Mutating an antibody Fv against dynein light chain, trial by trial

Target, dynein light chain: MGENKAEIKDTDMTDEMQKQAVQCALQALEQHSPECNVAANIKREFDRRYSPTWHCVVGRNFSSCVTHETNHFIFAYLGHVALLLFKSS
Starting antibody, heavy-chain then light-chain, each numbered sequentially from its own first residue: VH: QVQLVQSGAEVKKPGSSVKVSCKASGGIFRDYIFSWVRQAPGQGLEWMGGIDLYYGTTNYAQKFQGRVTITADESTSTAYMELSSLRSEDTAVYYCARSEPTRPSFDFWGQGTLVTVSS VL: DIVMTQSPDSLAVSLGERATINCKSSQSFEIIGIKLNPVAWYQQKPGQPPKLLIYWGSDRASGVPDRFSGSGSGTDFTLTISSLQAEDVAVYYCQQTYTLPRTFGQGTKVEIK

Folding the sequences together gives this model.
């Protein structure tokens, strides 16, 4: 993780929310396996911090098409995995 | 008001164990990560490990793996650190510290517990 | 483990003058597209626990005076005290918050000249 590139690819979150998302994901990747537990952890933290309902996908190679609330979307690479995190009513 | 209150100083013999408690108030106990950081006399800070009660995970620094056990009791809002097979170099002040899962800096610290290991 | 190296080990500064403490990580914390610097700074006065001053490299913790600021990126991070006060005599530690295990710099003792 530390030696792999981390990069935000697309987002409409505020700067603060992006920091929370990236730091939460880095922590979850350090503490949880398999990747479904990582996604569950991140979704749960965001539901607590920013109110329901958040959805999270963590994986290597996927396509997605989602509808999300304005300012509540992020897609990022975190080393070997991609993170999709968004809020949908 | 957030407060972390630790158990009192201990004097231990080599080869024994010590268990230090850290009672938390303020906020919802299971929403935080509780870590243990020690400081030998005149030395710097050393992270020993931490517990995330909500997700049931513990993490330990490799140096302490096998000798340290970190636990928590949600009903009393208390975290514990037990260090076994004590040696003289384990003489230190042991701090508990709290962090949020999304921001792992230690925003609140206990007062510290001096553990002295001597024969 | 990520090594955090502080410089200098000790620093004597006249009241009202600027104090600058450097911290270098053994690994870059750059994240493309965001200014997240996973570095915290702590102040520790004699006989007291550490106190958080700065998180995410430059964000000031609640109640911390404006004279404390953090900056840096990549591997190089700095804590600045713009006008040293008597109560700022302490040991200062940097810490990386990027990965486990959490690691601290060795500390910098700040004294009044």
């Amino acid at each position: 993780m530390g030696e792999n590139k981390a990069e935000i690819k697309d987002t409409d979150m505020t700067d603060e929310m992006q920091k929370q998302a990236v730091q939460c994901a880095l922590q979850a990747l350090e503490q949880h396996s398999p990747e479904c537990n990582v996604a569950a952890n991140i979704k749960r933290e965001f539901d607590r911090r920013y109110s329901p309902t958040w959805h999270c996908v963590v994986g290597r190679n996927f396509s997605s098409c989602v509808t999300h609330e304005t300012n509540h979307f992020i897609f990022a690479y975190l080393g070997h995995v991609a993170l999709l995190l968004f809020k949908s009513s | 008001q957030v407060q972390l209150v630790q158990s009192g100083a201990e004097v231990k013999k080599p080869g024994s164990s010590v268990k230090v408690s850290c009672k938390a108030s303020g906020g919802i106990f299971r929403d935080y990560i509780f870590s243990w950081v020690r400081q030998a006399p005149g030395q710097g800070l050393e992270w020993m490990g931490g517990i995330d009660l909500y997700y049931g995970t513990t993490n330990y620094a490799q140096k302490f793996q096998g000798r340290v056990t970190i636990t928590a009791d949600e009903s009393t809002s208390t975290a514990y650190m037990e260090l076994s097979s004590l040696r003289s170099e384990d003489t230190a002040v042991y701090y508990c510290a709290r962090s949020e899962p999304t921001r792992p800096s230690f925003d609140f610290w206990g007062q510290g517990t001096l553990v002295t290991v001597s024969s | 483990d990520i090594v955090m190296t502080q410089s200098p080990d000790s620093l004597a500064v006249s009241l009202g003058e600027r104090a600058t403490i450097n911290c270098k990580s053994s690994q870059s914390f750059e994240i493309i597209g965001i200014k997240l610097n996973p570095v915290a700074w702590y102040q520790q006065k004699p006989g007291q626990p550490p106190k958080l001053l700065i998180y995410w490299g430059s964000d000031r913790a609640s109640g911390v005076p404006d004279r404390f600021s953090g900056s840096g990126s990549g591997t190089d991070f700095t804590l600045t005290i713009s006008s040293l006060q008597a109560e700022d005599v302490a040991v200062y530690y940097c810490q990386q918050t990027y990965t486990l295990p959490r690691t601290f710099g060795q500390g910098t003792k700040v004294e009044i000249k």

All structures and outcomes here are computed, not measured: they are what a predictive model expects, and real binding may differ.

1. Trial 1 makes three mutations to the starting design: heavy-chain Y to W at position 54, light-chain G to D at position 33 and light-chain R to K at position 102. The trio is predicted to bind far worse, so the starting design remains the current lead. In the lead, heavy-chain Y54 lies against target R44, light-chain G33 only grazes target Q18, and light-chain R102 hydrogen-bonds to target Q27. For the mutant, the model finds no placement it can trust, so there are no new contacts to read. Nothing here shows which of the three does the harm.

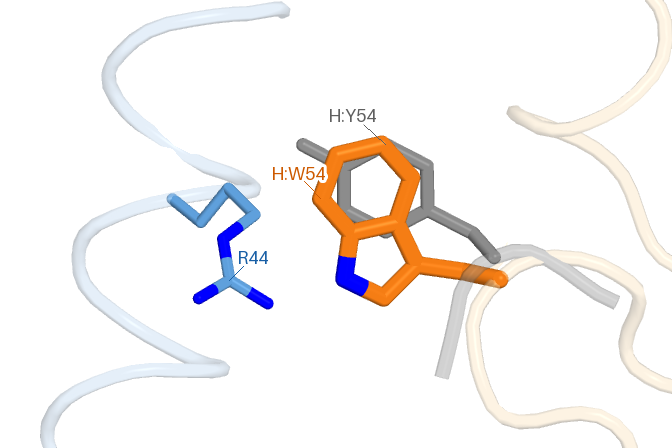
Close-up of heavy-chain Y54W with target R44; the old side chain is gray, the new one orange and the target's residues blue. Dashes in these pictures mark polar contacts in a single prediction; the text counts only contacts that most of the models share.

2. Next come heavy-chain Y to I at position 55 and light-chain Y to M at position 98. Together they are predicted to be tolerated, with binding about level, and the current lead stays the same. Heavy-chain Y55 touches target H32, N41 and R44, and hydrogen-bonds to E45 and to the backbone of N41. Isoleucine keeps only the contact with N41, since its side chain cannot hydrogen-bond. On the light chain, M98 still covers target L26 and also reaches N4, while neighboring T99 loses its hydrogen bond to E30. A nonpolar methionine suits a leucine, which may help offset the losses.

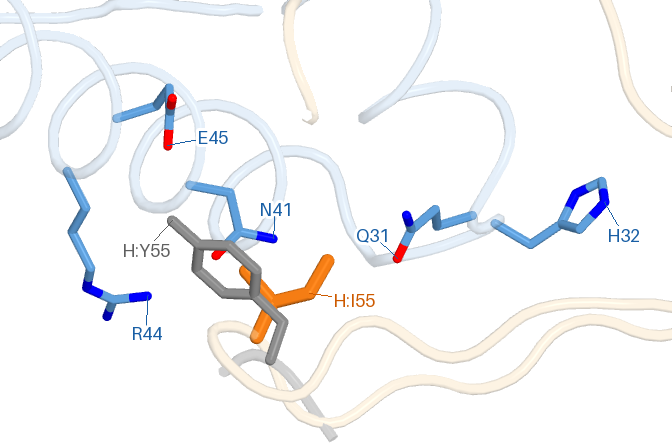
Close-up of heavy-chain Y55I with target Q31, H32, N41, R44 and E45.

3. Trial 3 pairs heavy-chain I to P at position 33 with light-chain I to V at position 34. This pair is predicted to bind worse, and the current lead is unchanged. Heavy-chain I33 had only a light touch on target Q27 and Q31, and P33 has no lasting contact. Light-chain V34 stays against I8 and Q18 but no longer covers K19, plausibly because valine is shorter. The larger losses are elsewhere on the heavy chain: D31 leaves R48, E100 gives up its salt bridge with R49, and P101 leaves E45. A new salt bridge from light-chain R102 to target E30 does not make up for them.

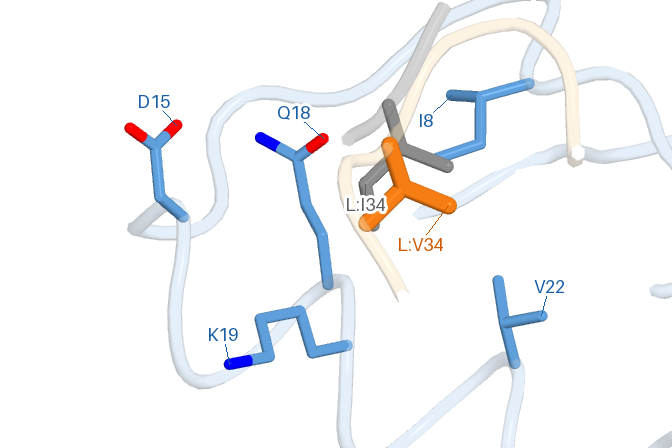
Close-up of light-chain I34V with target I8, D15, Q18, K19 and V22.

4. Position 102 changes on both chains in this trial: heavy-chain T to Y and light-chain R to H. The result is predicted to be badly damaging, and the current lead holds. Heavy-chain T102 sits against target Q20 and C24 and hydrogen-bonds to Q20 and R49; light-chain R102 hydrogen-bonds to Q27. The model cannot place the mutant dependably, so the fate of these contacts is unknown. One possible reason is size, as tyrosine is far bulkier than the threonine it replaces, but the light-chain mutation could share the blame.

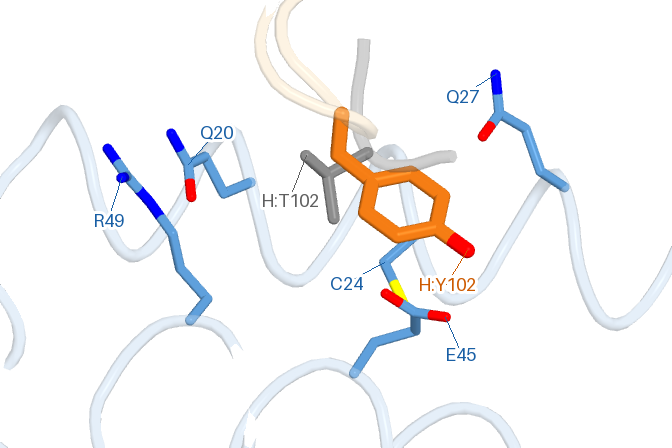
Close-up of heavy-chain T102Y with target Q20, C24, Q27, E45 and R49.

5. Both mutations in trial 5 are on the light chain: I to V at position 31 and Y to Q at position 98. Predicted binding is worse, so neither is carried forward. V31 looks comfortable, keeping the contact of I31 with target A6 and adding V22. Q98 does less well: Y98 rests on L26, whereas glutamine merely brushes L26 and E30. Two hydrogen bonds also vanish, from heavy-chain T102 to R49 and from light-chain T99 to E30. A polar glutamine is probably a poorer partner for leucine than an aromatic ring, though the pair was tested only together.

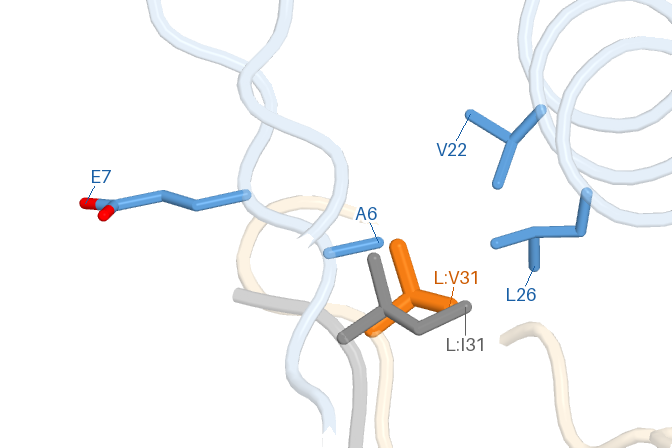
Close-up of light-chain I31V with target A6, E7, V22 and L26.

6. Trial 6 combines light-chain I to F at position 31 with light-chain L to T at position 100. The pair is predicted to be advantageous, and the design carrying both becomes the current lead. F31 spreads from target A6 onto V22 and L26, all nonpolar. At position 100 the backbone hydrogen bond to E30 survives, and threonine's side chain adds another to the same residue. That is a sensible match, since a hydroxyl can hydrogen-bond to a carboxylate and leucine cannot. Heavy-chain T102 loses its hydrogen bond to R49 along the way. The gain belongs to the pair, not to either mutation alone.

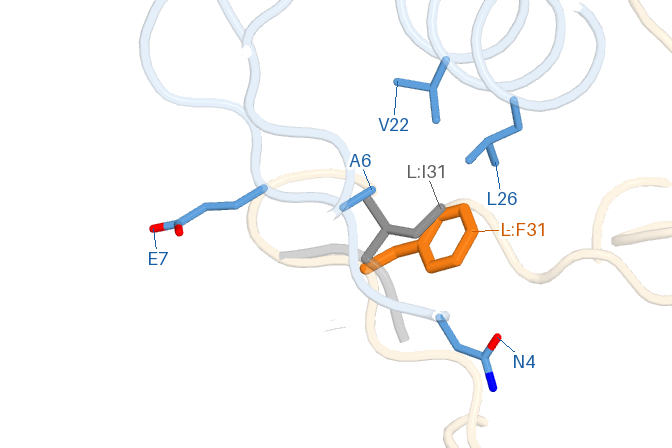
Close-up of light-chain I31F with target N4, A6, E7, V22 and L26.

7. Now heavy-chain P to H at position 101 and R to I at position 103 are joined by light-chain F to I at position 31, which restores the starting residue. This set is predicted to bind better, and all three mutations enter the current lead. The direct contacts hardly account for it. H101 touches target E45 just as P101 did, I103 only skims Q20 and Q23, and I31 shrinks back to A6 alone. The clearest gain is nearby, where heavy-chain D31 forms a salt bridge with R44, a pairing of opposite charges. Heavy-chain I33 also settles against Q27.

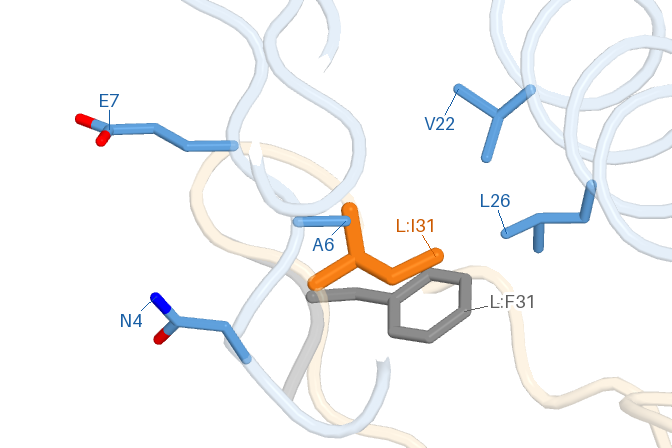
Close-up of light-chain F31I with target N4, A6, E7, V22 and L26.

8. Trial 8 tries heavy-chain E to D at position 100, heavy-chain T to N at position 102 and light-chain K to L at position 35. It is predicted to be severely damaging, and the current lead is kept. In that lead, heavy-chain E100 bridges target R48 and R49, T102 contacts Q20, C24 and E45 and hydrogen-bonds to R49, and light-chain K35 barely meets K19. The mutant gets no reliable placement. Aspartate keeps the negative charge but is shorter than glutamate, so it may not reach both arginines; that remains a guess while three mutations are mixed.

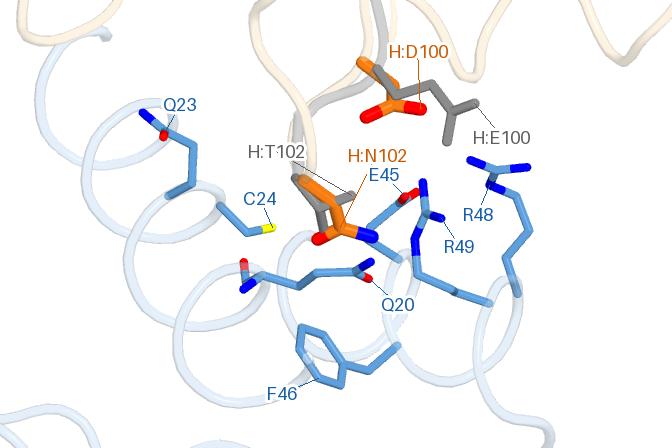
Close-up of heavy-chain T102N and E100D, laid onto the earlier design's pose, with target Q20, Q23, C24, E45, F46, R48 and R49.

9. Two heavy-chain tyrosines are replaced here: Y to E at position 32 and Y to H at position 54. Predicted binding is far worse, and the current lead stands. Y32 only grazed target R48, and E32 makes no lasting contact at all, despite having the opposite charge to that arginine. H54 hydrogen-bonds to N41 and R44, but the contacts of Y54 with E45 are gone. Around them, I33 comes away from Q27, D52 loses its hydrogen bond to Q27, and Y55 leaves S33. The loss probably reflects this wider loosening, and the two mutations cannot be separated.

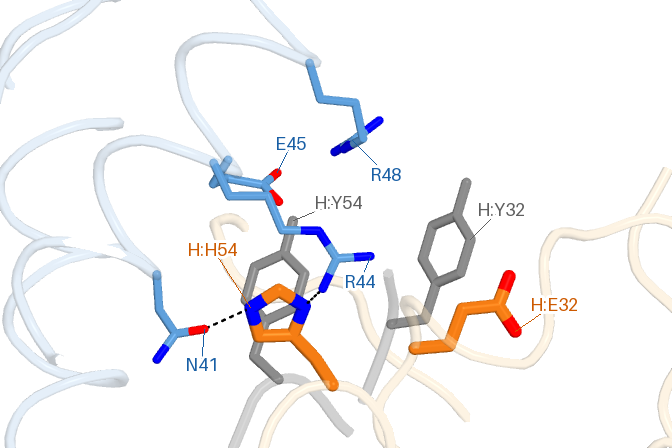
Close-up of heavy-chain Y54H and Y32E with target N41, R44, E45 and R48.

10. Heavy-chain Y to H at position 54 returns, this time with heavy-chain T to P at position 102 and light-chain I to T at position 31. The combination is predicted to bind far worse, leaving the current lead in place. The whole antibody shifts on the target. H54 now just brushes E45, P102 touches Q23 and C24 but has lost the hydrogen bond to R49, and T31 hardly meets A6. The salt bridge between heavy-chain D31 and R44 disappears too. Proline's side chain cannot hydrogen-bond as threonine's does, which may contribute, but the shift blurs any single cause.

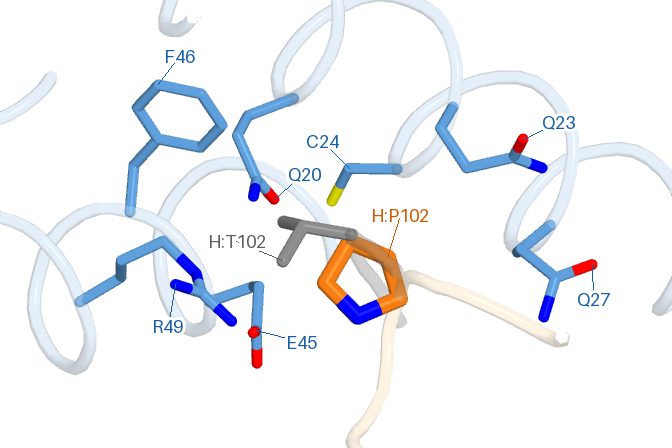
Close-up of heavy-chain T102P with target Q20, Q23, C24, Q27, E45, F46 and R49.

11. Trial 11 sets heavy-chain R to M at position 30 beside light-chain I to L at position 32. Both are rejected, as the pair is predicted to be highly damaging. Heavy-chain R30 sits near target R44, a like charge, yet removing that charge brings no visible benefit: M30 has no stable contact. Light-chain I32 pairs backbone to backbone with A6 and I8, and in the mutant L32 only skims A6 and E7. Leucine and isoleucine are alike in size and polarity, so the lost backbone pairing is the likelier part of the explanation.

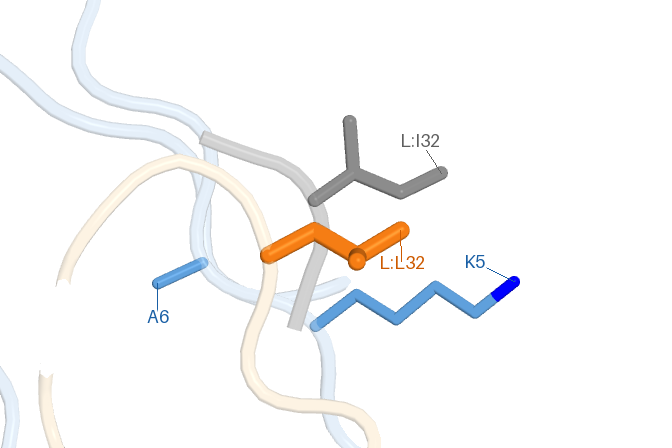
Close-up of light-chain I32L, with the old antibody laid onto the new pose, and target K5 and A6.

12. In the heavy chain, H to I at position 101 is tested with I to R at position 103, the latter restoring the starting arginine. The two are predicted to bind far worse, and the current lead keeps H101 and I103. I101 makes only fleeting contact with target Q27, R44 and E45, where H101 had rested on E45. R103 just grazes Q23. Hydrogen bonds from D52 to Q27 and from the backbone of residue 54 to N41 are lost as well. Isoleucine is neither aromatic nor polar, so it may suit these polar and charged neighbors less than histidine does.

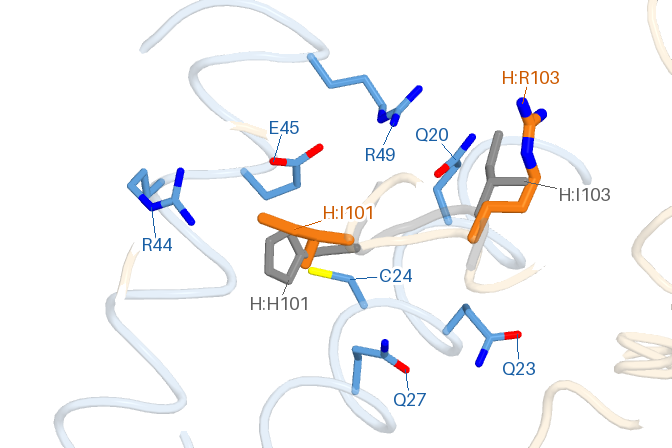
Close-up of heavy-chain H101I and I103R with target Q20, Q23, C24, Q27, R44, E45 and R49.

13. Trial 13 trims two heavy-chain side chains: Y to G at position 54 and T to S at position 102. This is predicted to be advantageous, and both mutations join the current lead. G54 gives up the side-chain contacts with target R44 and E45 but keeps its backbone hydrogen bond to N41. S102 leaves C24 and R49, and instead hydrogen-bonds to E45 through both its side chain and its backbone. Serine is smaller than threonine yet retains the hydroxyl, which may ease this closer engagement. Nearby, Y55 reaches V38 and E100 rests on R48. Some light-chain hydrogen bonds to Q23 are lost.

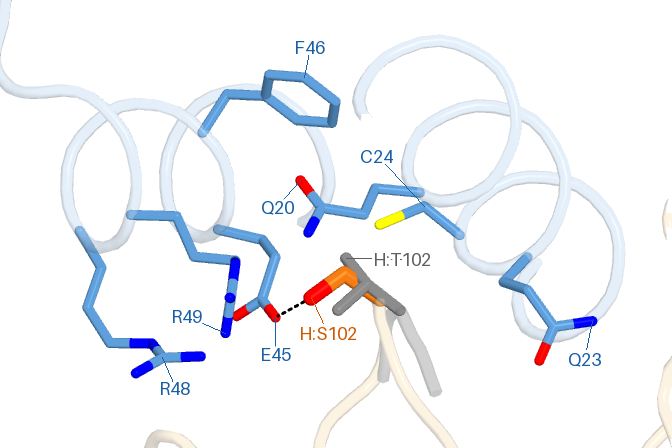
Close-up of heavy-chain T102S with target Q20, Q23, C24, E45, F46, R48 and R49.

14. Heavy-chain D to E at position 31 and H to S at position 101 make up this trial. Predicted binding drops sharply, and the current lead remains. D31 bridges target R44 while touching R48; E31 keeps the charge but bridges R48 instead, abandoning R44. H101 lies against Q27, N41 and E45, and S101 merely brushes Q23, Q27 and E45. Serine is probably too small to fill histidine's place. S102 also drops its backbone hydrogen bond to E45, turning toward Q20 and R49. Either mutation could be responsible.

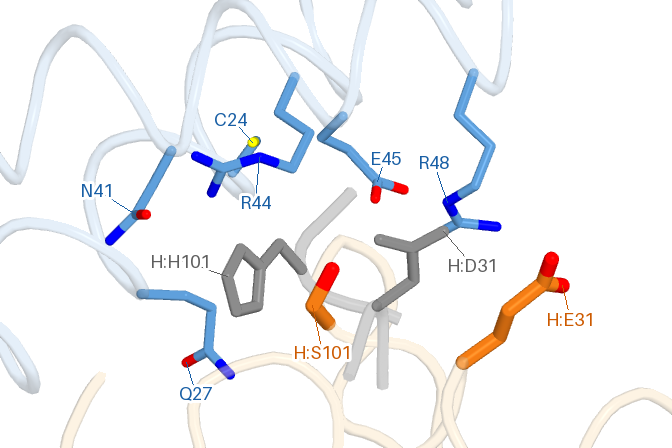
Close-up of heavy-chain H101S and D31E with target C24, Q27, N41, R44, E45 and R48.

15. Trial 15 makes two small light-chain changes, I to V at position 31 and T to S at position 100. They are predicted to be tolerated, with no clear change in binding, so the current lead is retained. V31 covers target A6 and V22 just as I31 does. S100 keeps both hydrogen bonds to E30 and loses only some side-chain packing, while light-chain R102 gains a salt bridge with E30. The close match in chemistry, nonpolar for nonpolar and hydroxyl for hydroxyl, fits the level result.

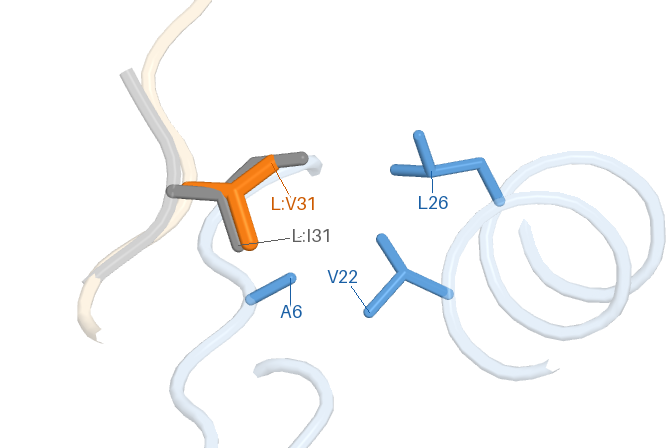
Close-up of light-chain I31V with target A6, V22 and L26.

The best design overall is the one from trial 13, predicted to bind far better than the start. It carries heavy-chain Y54G, P101H, T102S and R103I and light-chain L100T; light-chain position 31 is back to isoleucine.

Final antibody, heavy-chain then light-chain: VH: QVQLVQSGAEVKKPGSSVKVSCKASGGIFRDYIFSWVRQAPGQGLEWMGGIDLGYGTTNYAQKFQGRVTITADESTSTAYMELSSLRSEDTAVYYCARSEHSIPSFDFWGQGTLVTVSS VL: DIVMTQSPDSLAVSLGERATINCKSSQSFEIIGIKLNPVAWYQQKPGQPPKLLIYWGSDRASGVPDRFSGSGSGTDFTLTISSLQAEDVAVYYCQQTYTTPRTFGQGTKVEIK

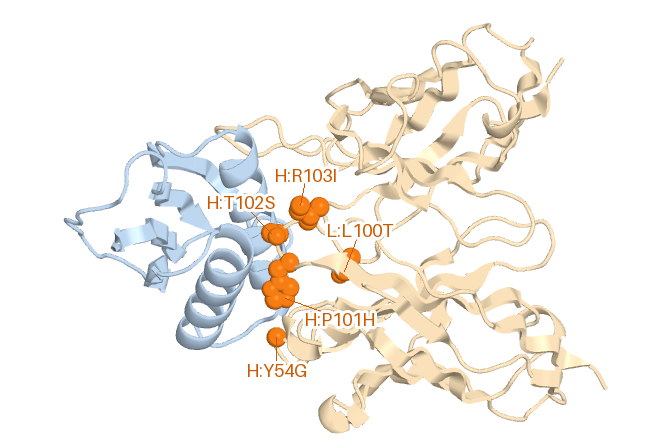
The whole final complex, with the target pale blue, the antibody pale orange and the side chains that differ from the start shown as orange spheres.

What does this target want from a binder? The predictions favor acids on the heavy chain facing its arginines: D31 for R44 and E100 for R48 and R49. Swapping either acid for the other appears only in failing sets, so length may matter as well as charge. At heavy-chain 102, near E45, they favor a small hydroxyl side chain; tyrosine, asparagine and proline all appear in much weaker combinations. Histidine looks best at 101, with isoleucine and serine both in losing pairs. Position 54 seems to need no side chain, only its backbone bond to N41, and tryptophan and histidine there never came with a gain.

On the light chain, position 31 wants a nonpolar side chain against A6 and V22: isoleucine, valine and phenylalanine all look usable, while threonine appears only in a failing set. I32 is worth keeping for its backbone pairing with the target strand. Position 98 favors tyrosine or methionine over L26, and glutamine is doubtful. Threonine or serine at 100 suits E30. W56, lying across E16, K19, Q20 and Q23, was never varied, so its importance is untested. Most mutations were tried in company, so these are leanings to test one at a time, not rules.